The target is ribosomal silencing factor RsfS from an Armatimonadota bacterium.

Target sequence: MTTEEKVSVVLQALDERKAQEIRVLDVSERTQLTDRLIICSGTSNIHIRAVVDRILEMMKERGIKGIRCEGYREARWVLIDFGDVVVHVFDPEERAYYRLEEFWTRAPRPAEASLPASQAG

Starting minibinder: VSEEEVKKVALKVAFLAYTKALALPNNYKEREDILEVLEHMREVAIKRGAEAVLKIVEEYKERVENEKDPMKAVKELVKELEELVFRVLELLSQ

Backbone model:
Amino acid sequence: MTTEEKVSVVLQALDERKAQEIRVLDVSERTQLTDRLIICSGTSNIHIRAVVDRILEMMKERGIKGIRCEGYREARWVLIDFGDVVVHVFDPEERAYYRLEEFWTRAPRPAEASLPASQAG
Amino acid sequence: VSEEEVKKVALKVAFLAYTKALALPNNYKEREDILEVLEHMREVAIKRGAEAVLKIVEEYKERVENEKDPMKAVKELVKELEELVFRVLELLSQ
Repeated sequence: MTTEEKVSVVLQALDERKAQEIRVLDVSERTQLTDRLIICSGTSNIHIRAVVDRILEMMKERGIKGIRCEGYREARWVLIDFGDVVVHVFDPEERAYYRLEEFWTRAPRPAEASLPASQAG
Repeated sequence: VSEEEVKKVALKVAFLAYTKALALPNNYKEREDILEVLEHMREVAIKRGAEAVLKIVEEYKERVENEKDPMKAVKELVKELEELVFRVLELLSQ
């Protein structure tokens, strides 16, 4: 699967589970560590786990394994590492505290970097 | 930073520190703004017990404060945090 296909699958899972405040950051020209960062919020521990479960399920259906998932049990800040795509699922209070995406709004932004509802179709 | 200190760093904390540092070169050059971000990274490192991150951030806070061109220090910080993420990933694969 290409990086863009992985992003599309993750965004579809996020849309299906109604994850909130979805941001997609293209970091491919800034680092060799990963290519895309996807940041979103869930409204409760149960919601966050449901979001993470759906992401992992859909990626597994596409043959993507070897995933590192950190913070799932507490479900306040979960990282999912797919290599070229890294996903952060936050509780809103944790997201506000860590400010992971601070200052990224100044970079030139691809027209379709945010969650597009049309990709769910 | 030692292997024992690296082992104490959760992957998500290493990625967070790296991601915040990665944004700095492209978005502003003011010393005070850079120091504000580094101070927040320091607070996170303390809260999370991430000793390797704390050591790196404290070193680079001092360098940003004292160097004529703080952006040189920032670029080196980015490389050091990238290496930290790789070291954490390497330990997780064992």

Nothing here is measured in the lab: the structures are computed, and every effect is judged from a prediction of the interface.

## Mutant 1: L11R + K12M

Both edits fall in the binder's second helix, where L11 and K12 make backbone hydrogen bonds to target E70. K12 also lies against target E70, W77 and L79 and bonds to the backbone of W77.

The pair is expected to reduce affinity sharply, and no reliable pose emerges. Methionine keeps much of lysine's length but lacks its charged, hydrogen-bonding tip, which may matter here, although L11R could also be responsible.

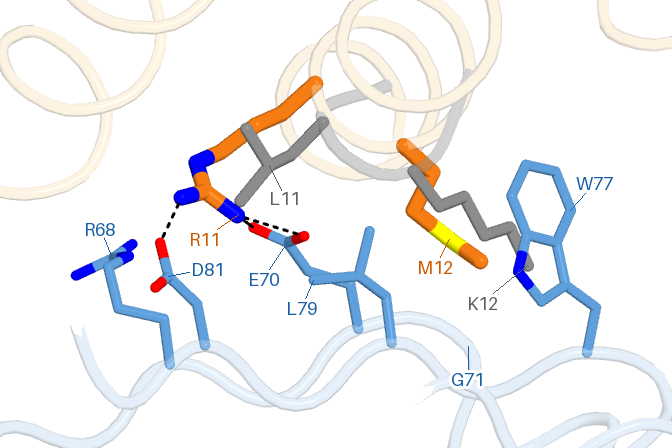
K12M and L11R near target R68, E70, W77 and L79, with old side chains in gray, new ones in orange and target residues in blue. These views use one predicted model apiece and draw its polar contacts as dashes; only those that persist from model to model count as bonds in the text.

## Mutant 2: K12Y + V13K + L92F

Binder K12, with its contacts to target E70, W77 and L79, becomes aromatic. Its neighbor V13 rests on target W77, and L92, in the fifth helix, on target R68.

This mutant is expected to be a far weaker binder than the starting design, and it cannot be placed with confidence. Losing K12 is again a plausible cause, though a lysine at position 13 might also disturb the packing on target W77.

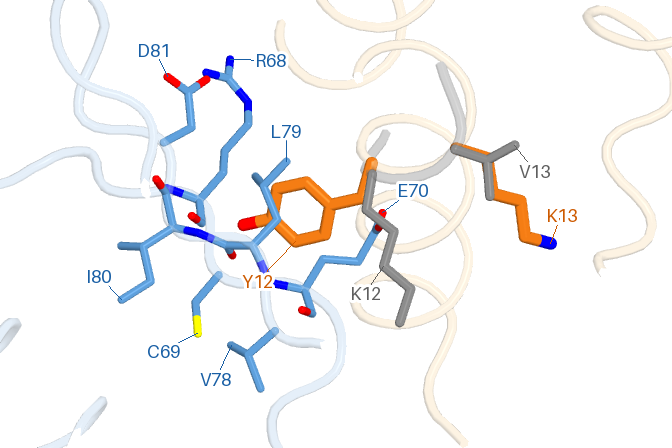
K12Y and V13K, laid onto the earlier pose, near target R68, E70, L79 and D81.

## Mutant 3: L22F + N27Q

Binder L22 sits among target V27, R30, T31 and W104. In the loop that follows, N27 touches target F103 and hydrogen bonds to its backbone.

The edits are predicted to be highly deleterious, leaving the binding mode uncertain. Both enlarge a side chain, so the ring may crowd leucine's niche, or the longer amide may overshoot its partner.

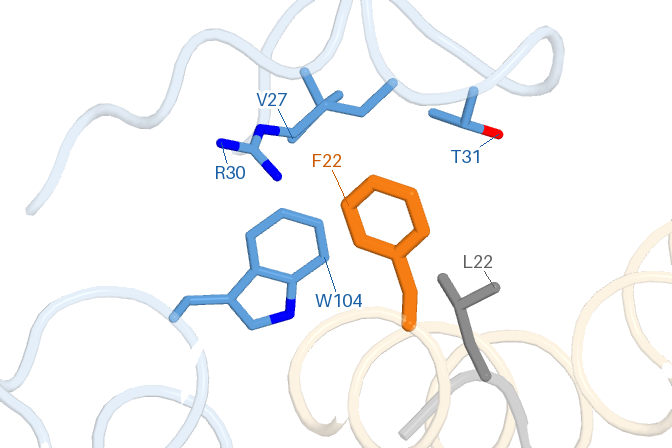
L22F among target V27, R30, T31 and W104.

## Mutant 4: L11F + K47R

Binder L11 meets target E70 through its backbone, while K47, in the third helix, lies against target Y97.

The combination is predicted to be neutral and is not carried forward. F11 keeps the backbone bond and adds contact with target L79. R47 stays on target Y97 and forms a salt bridge with E94, but also approaches the like-charged R76, so gains and costs may cancel.

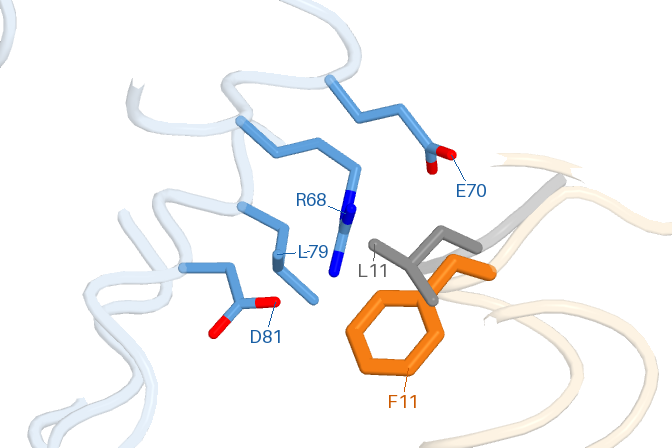
L11F near target R68, E70, L79 and D81.

## Mutant 5: F15Y + T19H + K20Y

These edits lie along the binder's second helix. F15 contacts target L33, L79 and V86, T19 contacts L37, L100 and W104, and K20 bonds to the backbone of target Y98 and R99.

The mutant outperforms the starting design in silico and becomes the best design so far. Y15 keeps its hydrophobic partners and adds a hydrogen bond to target D81. H19 reaches target V86 and hydrogen bonds to H88, while Y20 lies on target Y98, L100 and F103. Binder E36 also gains salt bridges to target R99 and R106. Rings with polar groups seem to suit this mixed surface, though no single edit can be credited.

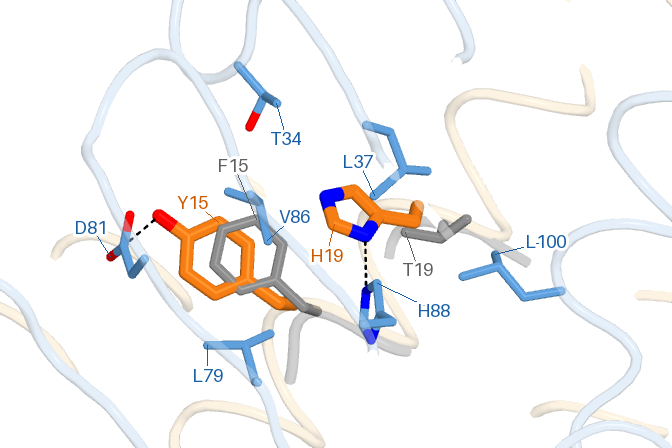
F15Y and T19H near target L37, L79, D81, V86, H88 and L100.

## Mutant 6: L16F + E32D

Binder L16 nestles against target W77, Y98 and L100, whereas E32 only grazes target R109.

A large loss of affinity is predicted. F16 keeps target W77 and Y98 but loses L100, and D32 has no lasting contact. Binder H19 also loses target V86 and its bond to H88, which suggests that the ring fits poorly and unsettles its neighbors.

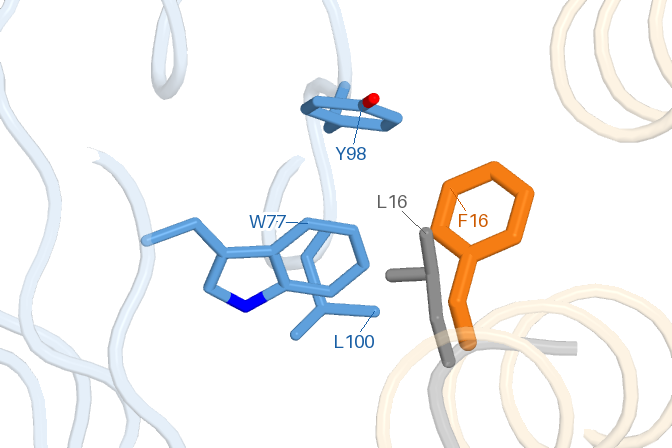
L16F beside target W77, Y98 and L100.

## Mutant 7: L16E + Y28T

Here binder L16, on target W77, Y98 and L100, becomes acidic. The loop residue Y28 lies against target F103 and R106 and bonds to the backbone of F103.

The mutant underperforms badly in silico. Like F16, E16 misses target L100, and binder H19 again parts from target V86 and H88. T28 makes no steady contact. Position 16 probably needs both the shape and the hydrophobicity of leucine, and losing the ring at 28 may add to the cost.

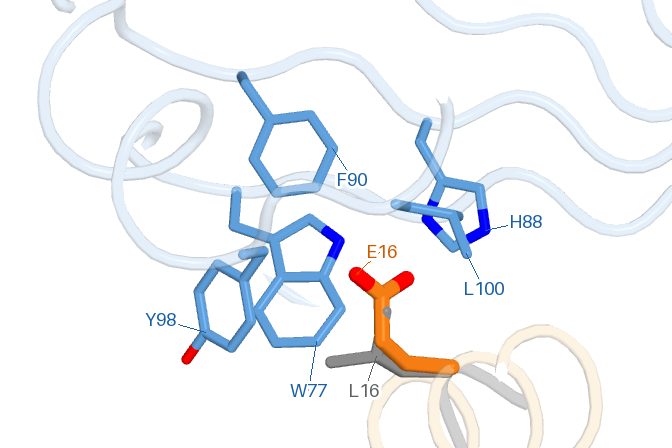
L16E near target W77, H88, Y98 and L100.

## Mutant 8: K12N + L22F

Binder K12 spans target E70, W77 and L79, while L22 now touches target R30, T31 and W104.

Together the edits are predicted to be very harmful, and no dependable pose is found. Asparagine is polar but may be too short to stand in for lysine. Both positions also changed in earlier mutants with large predicted losses, so their effects cannot be separated.

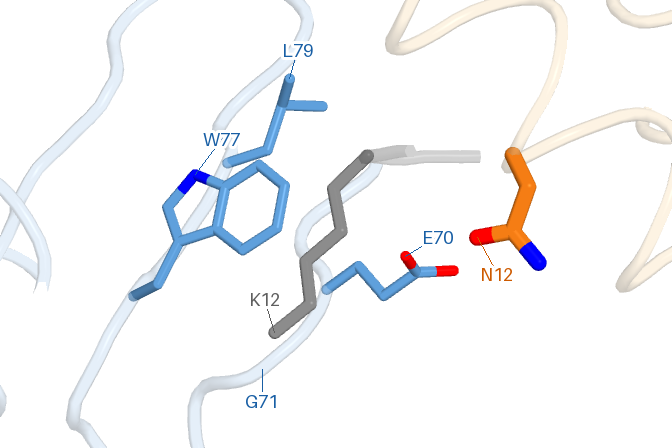
K12N, laid onto the earlier pose, beside target E70, G71, W77 and L79.

## Mutant 9: A10Y + Y15D + E82F

Binder A10 only brushes target E70. Y15 covers target L33, L79 and V86 and bonds to D81, and E82, in the fifth helix, bonds to target T31 and touches L33.

Predicted affinity falls steeply, with no trustworthy pose to inspect. Aspartate at 15 would strip a ring from a hydrophobic patch and put a negative charge near target D81, while phenylalanine cannot make the side-chain hydrogen bond of E82.

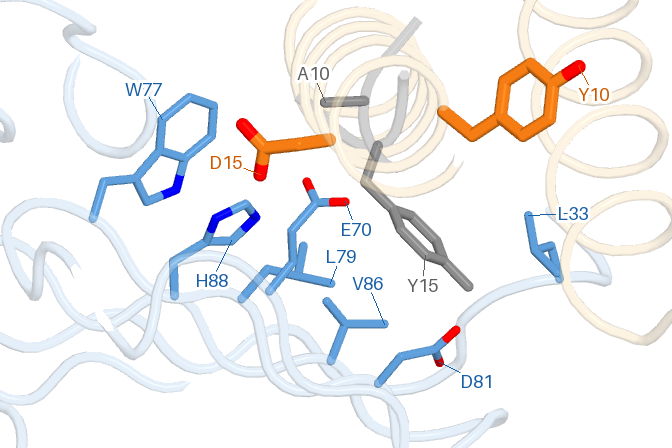
Y15D and A10Y, laid onto the earlier pose, near target L33, E70, L79, D81 and V86.

## Mutant 10: L22I + N27T + V44I

Binder L22 contacts target R30, T31 and W104, N27 bonds to the backbone of target F103 and W104, and V44 rests on target Y97 and Y98.

These conservative edits are expected to give a weaker binder. I22 touches target V27 and W104 but gives up R30 and T31, and T27 keeps only the bond to F103. I44 retains its partners, so the loss more likely arises at 22 or 27, where branching close to the backbone may shorten the reach.

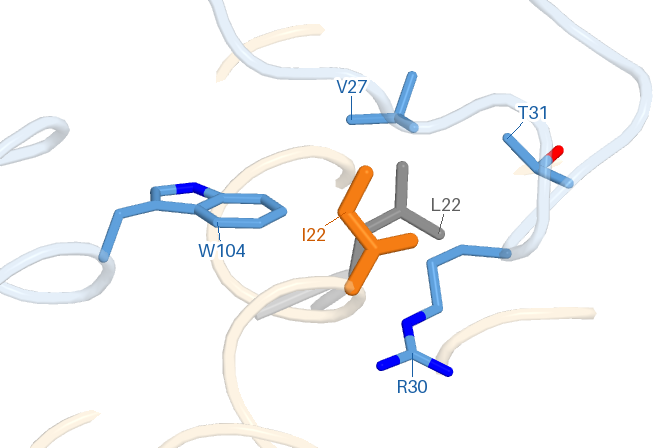
L22I among target V27, R30, T31 and W104.

## Mutant 11: Y28F + K47Y

Binder Y28 lies on target F103 and R106, with a hydrogen bond to the F103 backbone. K47 leans on target Y97.

The pair is expected to enhance affinity, and this mutant is now the best design so far. F28 keeps both packing partners without the hydrogen bond, suggesting that the ring matters more than the hydroxyl. Y47 still meets target Y97, perhaps with a better aromatic fit, but the contacts alone do not explain the gain.

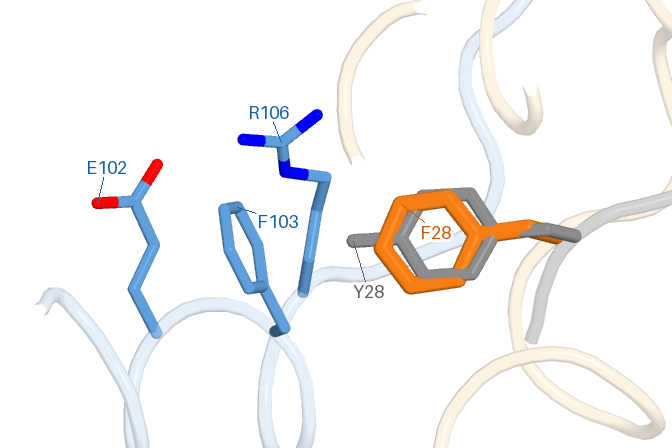
Y28F near target E102, F103 and R106.

## Mutant 12: L22R + E32R + E82L

Binder L22 touches target R30, T31 and W104 and makes a backbone hydrogen bond to R30. E82 bonds to target T31 and lies against L33, while E32 has no steady partner.

The result is predicted to be strongly deleterious, and the pose is unresolved. Arginine at 22 would bring a positive charge into a partly hydrophobic niche beside target R30, and leucine at 82 lacks a polar tip for target T31.

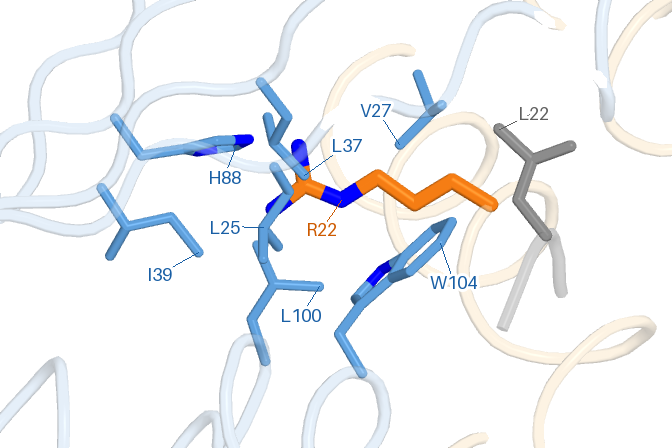
L22R, laid onto the earlier pose, near target V27, L37, L100 and W104.

## Mutant 13: F28E + R48T + S93E

Binder F28 rests on target F103 and R106, R48 touches target W77, and S93 just reaches target R68.

This mutant underperforms the best design so far in silico. E93 gains a salt bridge with target R68, but E28 and T48 only skim target P108 and Y98, respectively. Binder N27 also loses its bond to target W104. The new ion pair apparently does not repay the lost packing.

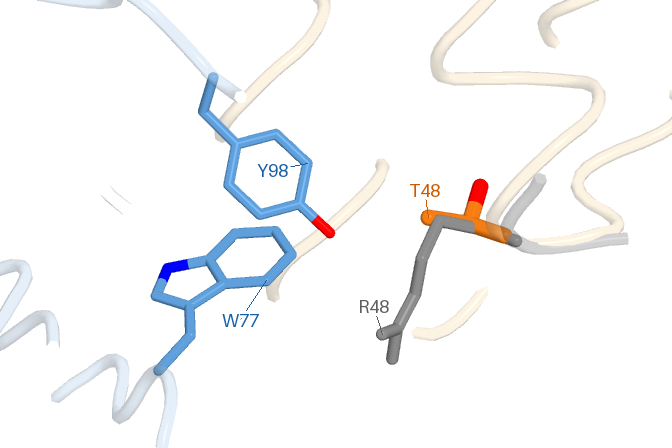
R48T beside target W77 and Y98.

## Mutant 14: Y18H + F86I + L89K

Binder Y18 hydrogen bonds to target T31 and touches L33. In the fifth helix, F86 also lies on target L33, and L89 on target R68.

The edits are predicted to be beneficial, and all three pass into the best design so far. H18 packs against target T31 and L33, I86 nearly leaves L33, and K89 forms a salt bridge with target D81. Binder E82 gains a bond to the backbone of target Q32. The new charge pair may help, as may the smaller side chains around target L33, but neither is tested alone.

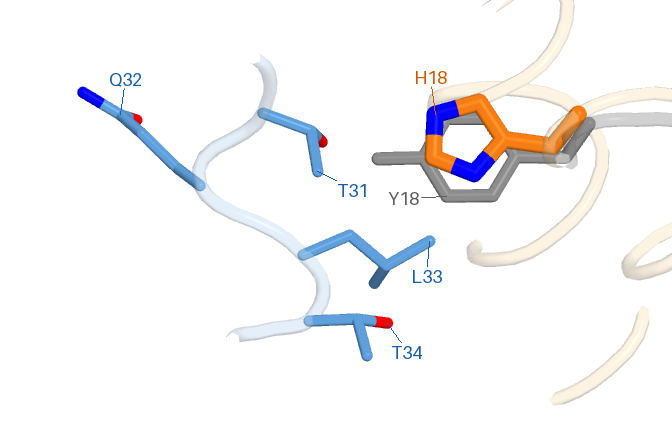
Y18H beside target T31, Q32, L33 and T34.

## Mutant 15: Y15L + E82L

Binder Y15 contacts target L33, L79 and V86 and bonds to D81. E82 hydrogen bonds to target T31 and to the backbone of Q32 and L33.

The two leucines are expected to reduce affinity greatly. L15 keeps only target L33 and L79, and L82 touches target Q32 and L33 with no hydrogen bonds. Binder H19 also loses target V86. Hydrophobic contact alone seems a poor substitute for the polar links at these positions.

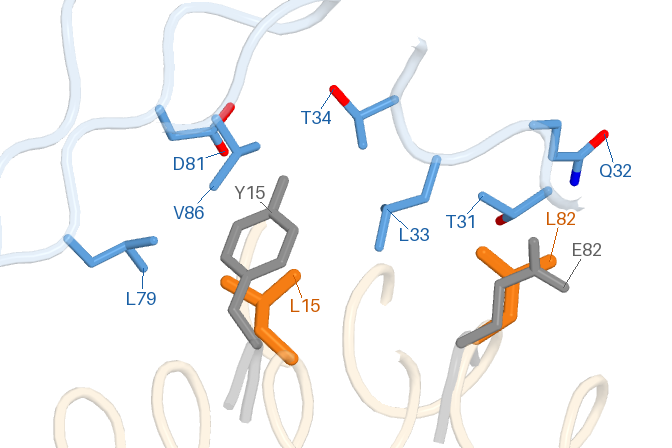
Y15L and E82L near target T31, Q32, L33, L79, D81 and V86.

## Mutant 16: L22V + D33E + R48N

Binder L22 sits among target V27, R30, T31 and W104. D33 forms a salt bridge with target R109, and R48 now only grazes target W77 and Y98.

The set is predicted to be harmful. V22 retains just target R30 and W104, E33 finds no stable partner, and binder E36 loses its salt bridge to target R99. N48 does bond to target Y98, but this probably cannot offset a less well filled niche and the lost ion pairs.

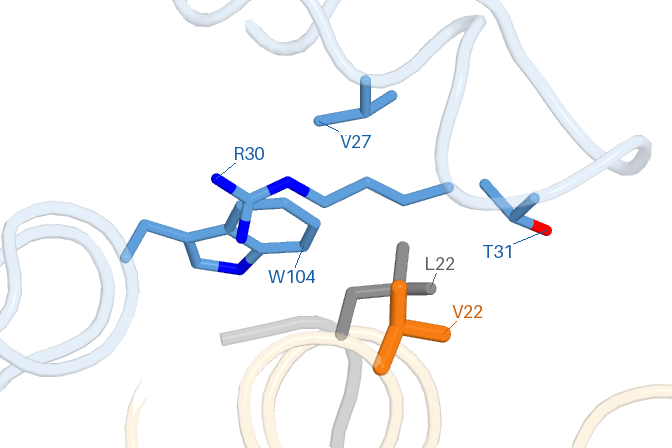
L22V among target V27, R30, T31 and W104.

## Mutant 17: Y15F + E32Y + K89G

Binder Y15 and K89 both engage target D81, through a hydrogen bond and a salt bridge respectively. E32 has no regular contact.

This mutant is expected to be a much weaker binder. F15 still covers target L33, L79 and V86, but both links to D81 are gone, as are the backbone bonds of binder L11 and K12 to target E70. Y32 and G89 hardly reach the target. Leaving target D81 unpaired is a likely cause, and glycine may also loosen the fifth helix.

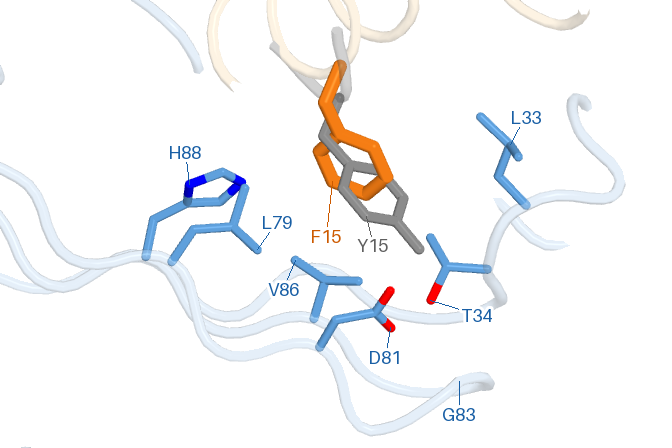
Y15F near target L33, L79, D81 and V86.

## What the target wants

The best design overall is mutant 14, which carries F15Y, Y18H, T19H, K20Y, Y28F, K47Y, F86I and L89K. Its interface is confidently modelled, and it far outperforms the starting design in silico.

Final sequence: VSEEEVKKVALKVAYLAHHYALALPNNFKEREDILEVLEHMREVAIYRGAEAVLKIVEEYKERVENEKDPMKAVKELVKELEELVIRVKELLSQ

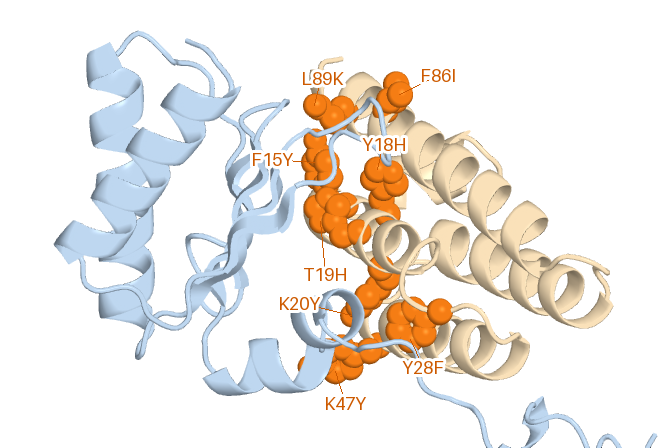
The final complex, with the target in pale blue, the binder in pale orange and side chains that differ from the start as orange spheres.

Because the edits come in groups, the preference at any one position is an inference. The predictions favor an interface built on the binder's second helix, with lysine at 12 against target E70 and W77, leucine at 16 on W77, Y98 and L100, and leucine at 22 among V27, R30, T31 and W104. Every mutant that replaces one of these fares worse. Between them, the favored side chains are rings that can also hydrogen bond: Y15 for target D81, H19 for target H88 and Y20 for the backbone of target Y98.

Around this core, the predictions favor an aromatic ring at binder position 28 on target F103, and asparagine at 27 for the nearby target backbone. H18, Y47 and I86 belong to improved mutants, though their own shares are unknown. Charged residues appear useful where they have specific partners: binder E82 with target T31 and the adjoining backbone, K89 with target D81, and D33 and E36 with the target's arginines among R99, R106 and R109.

The predictions disfavor resizing or charging the leucines at 16 and 22, removing the ring at 15 or 28, making position 82 hydrophobic, and leaving target D81 without a partner.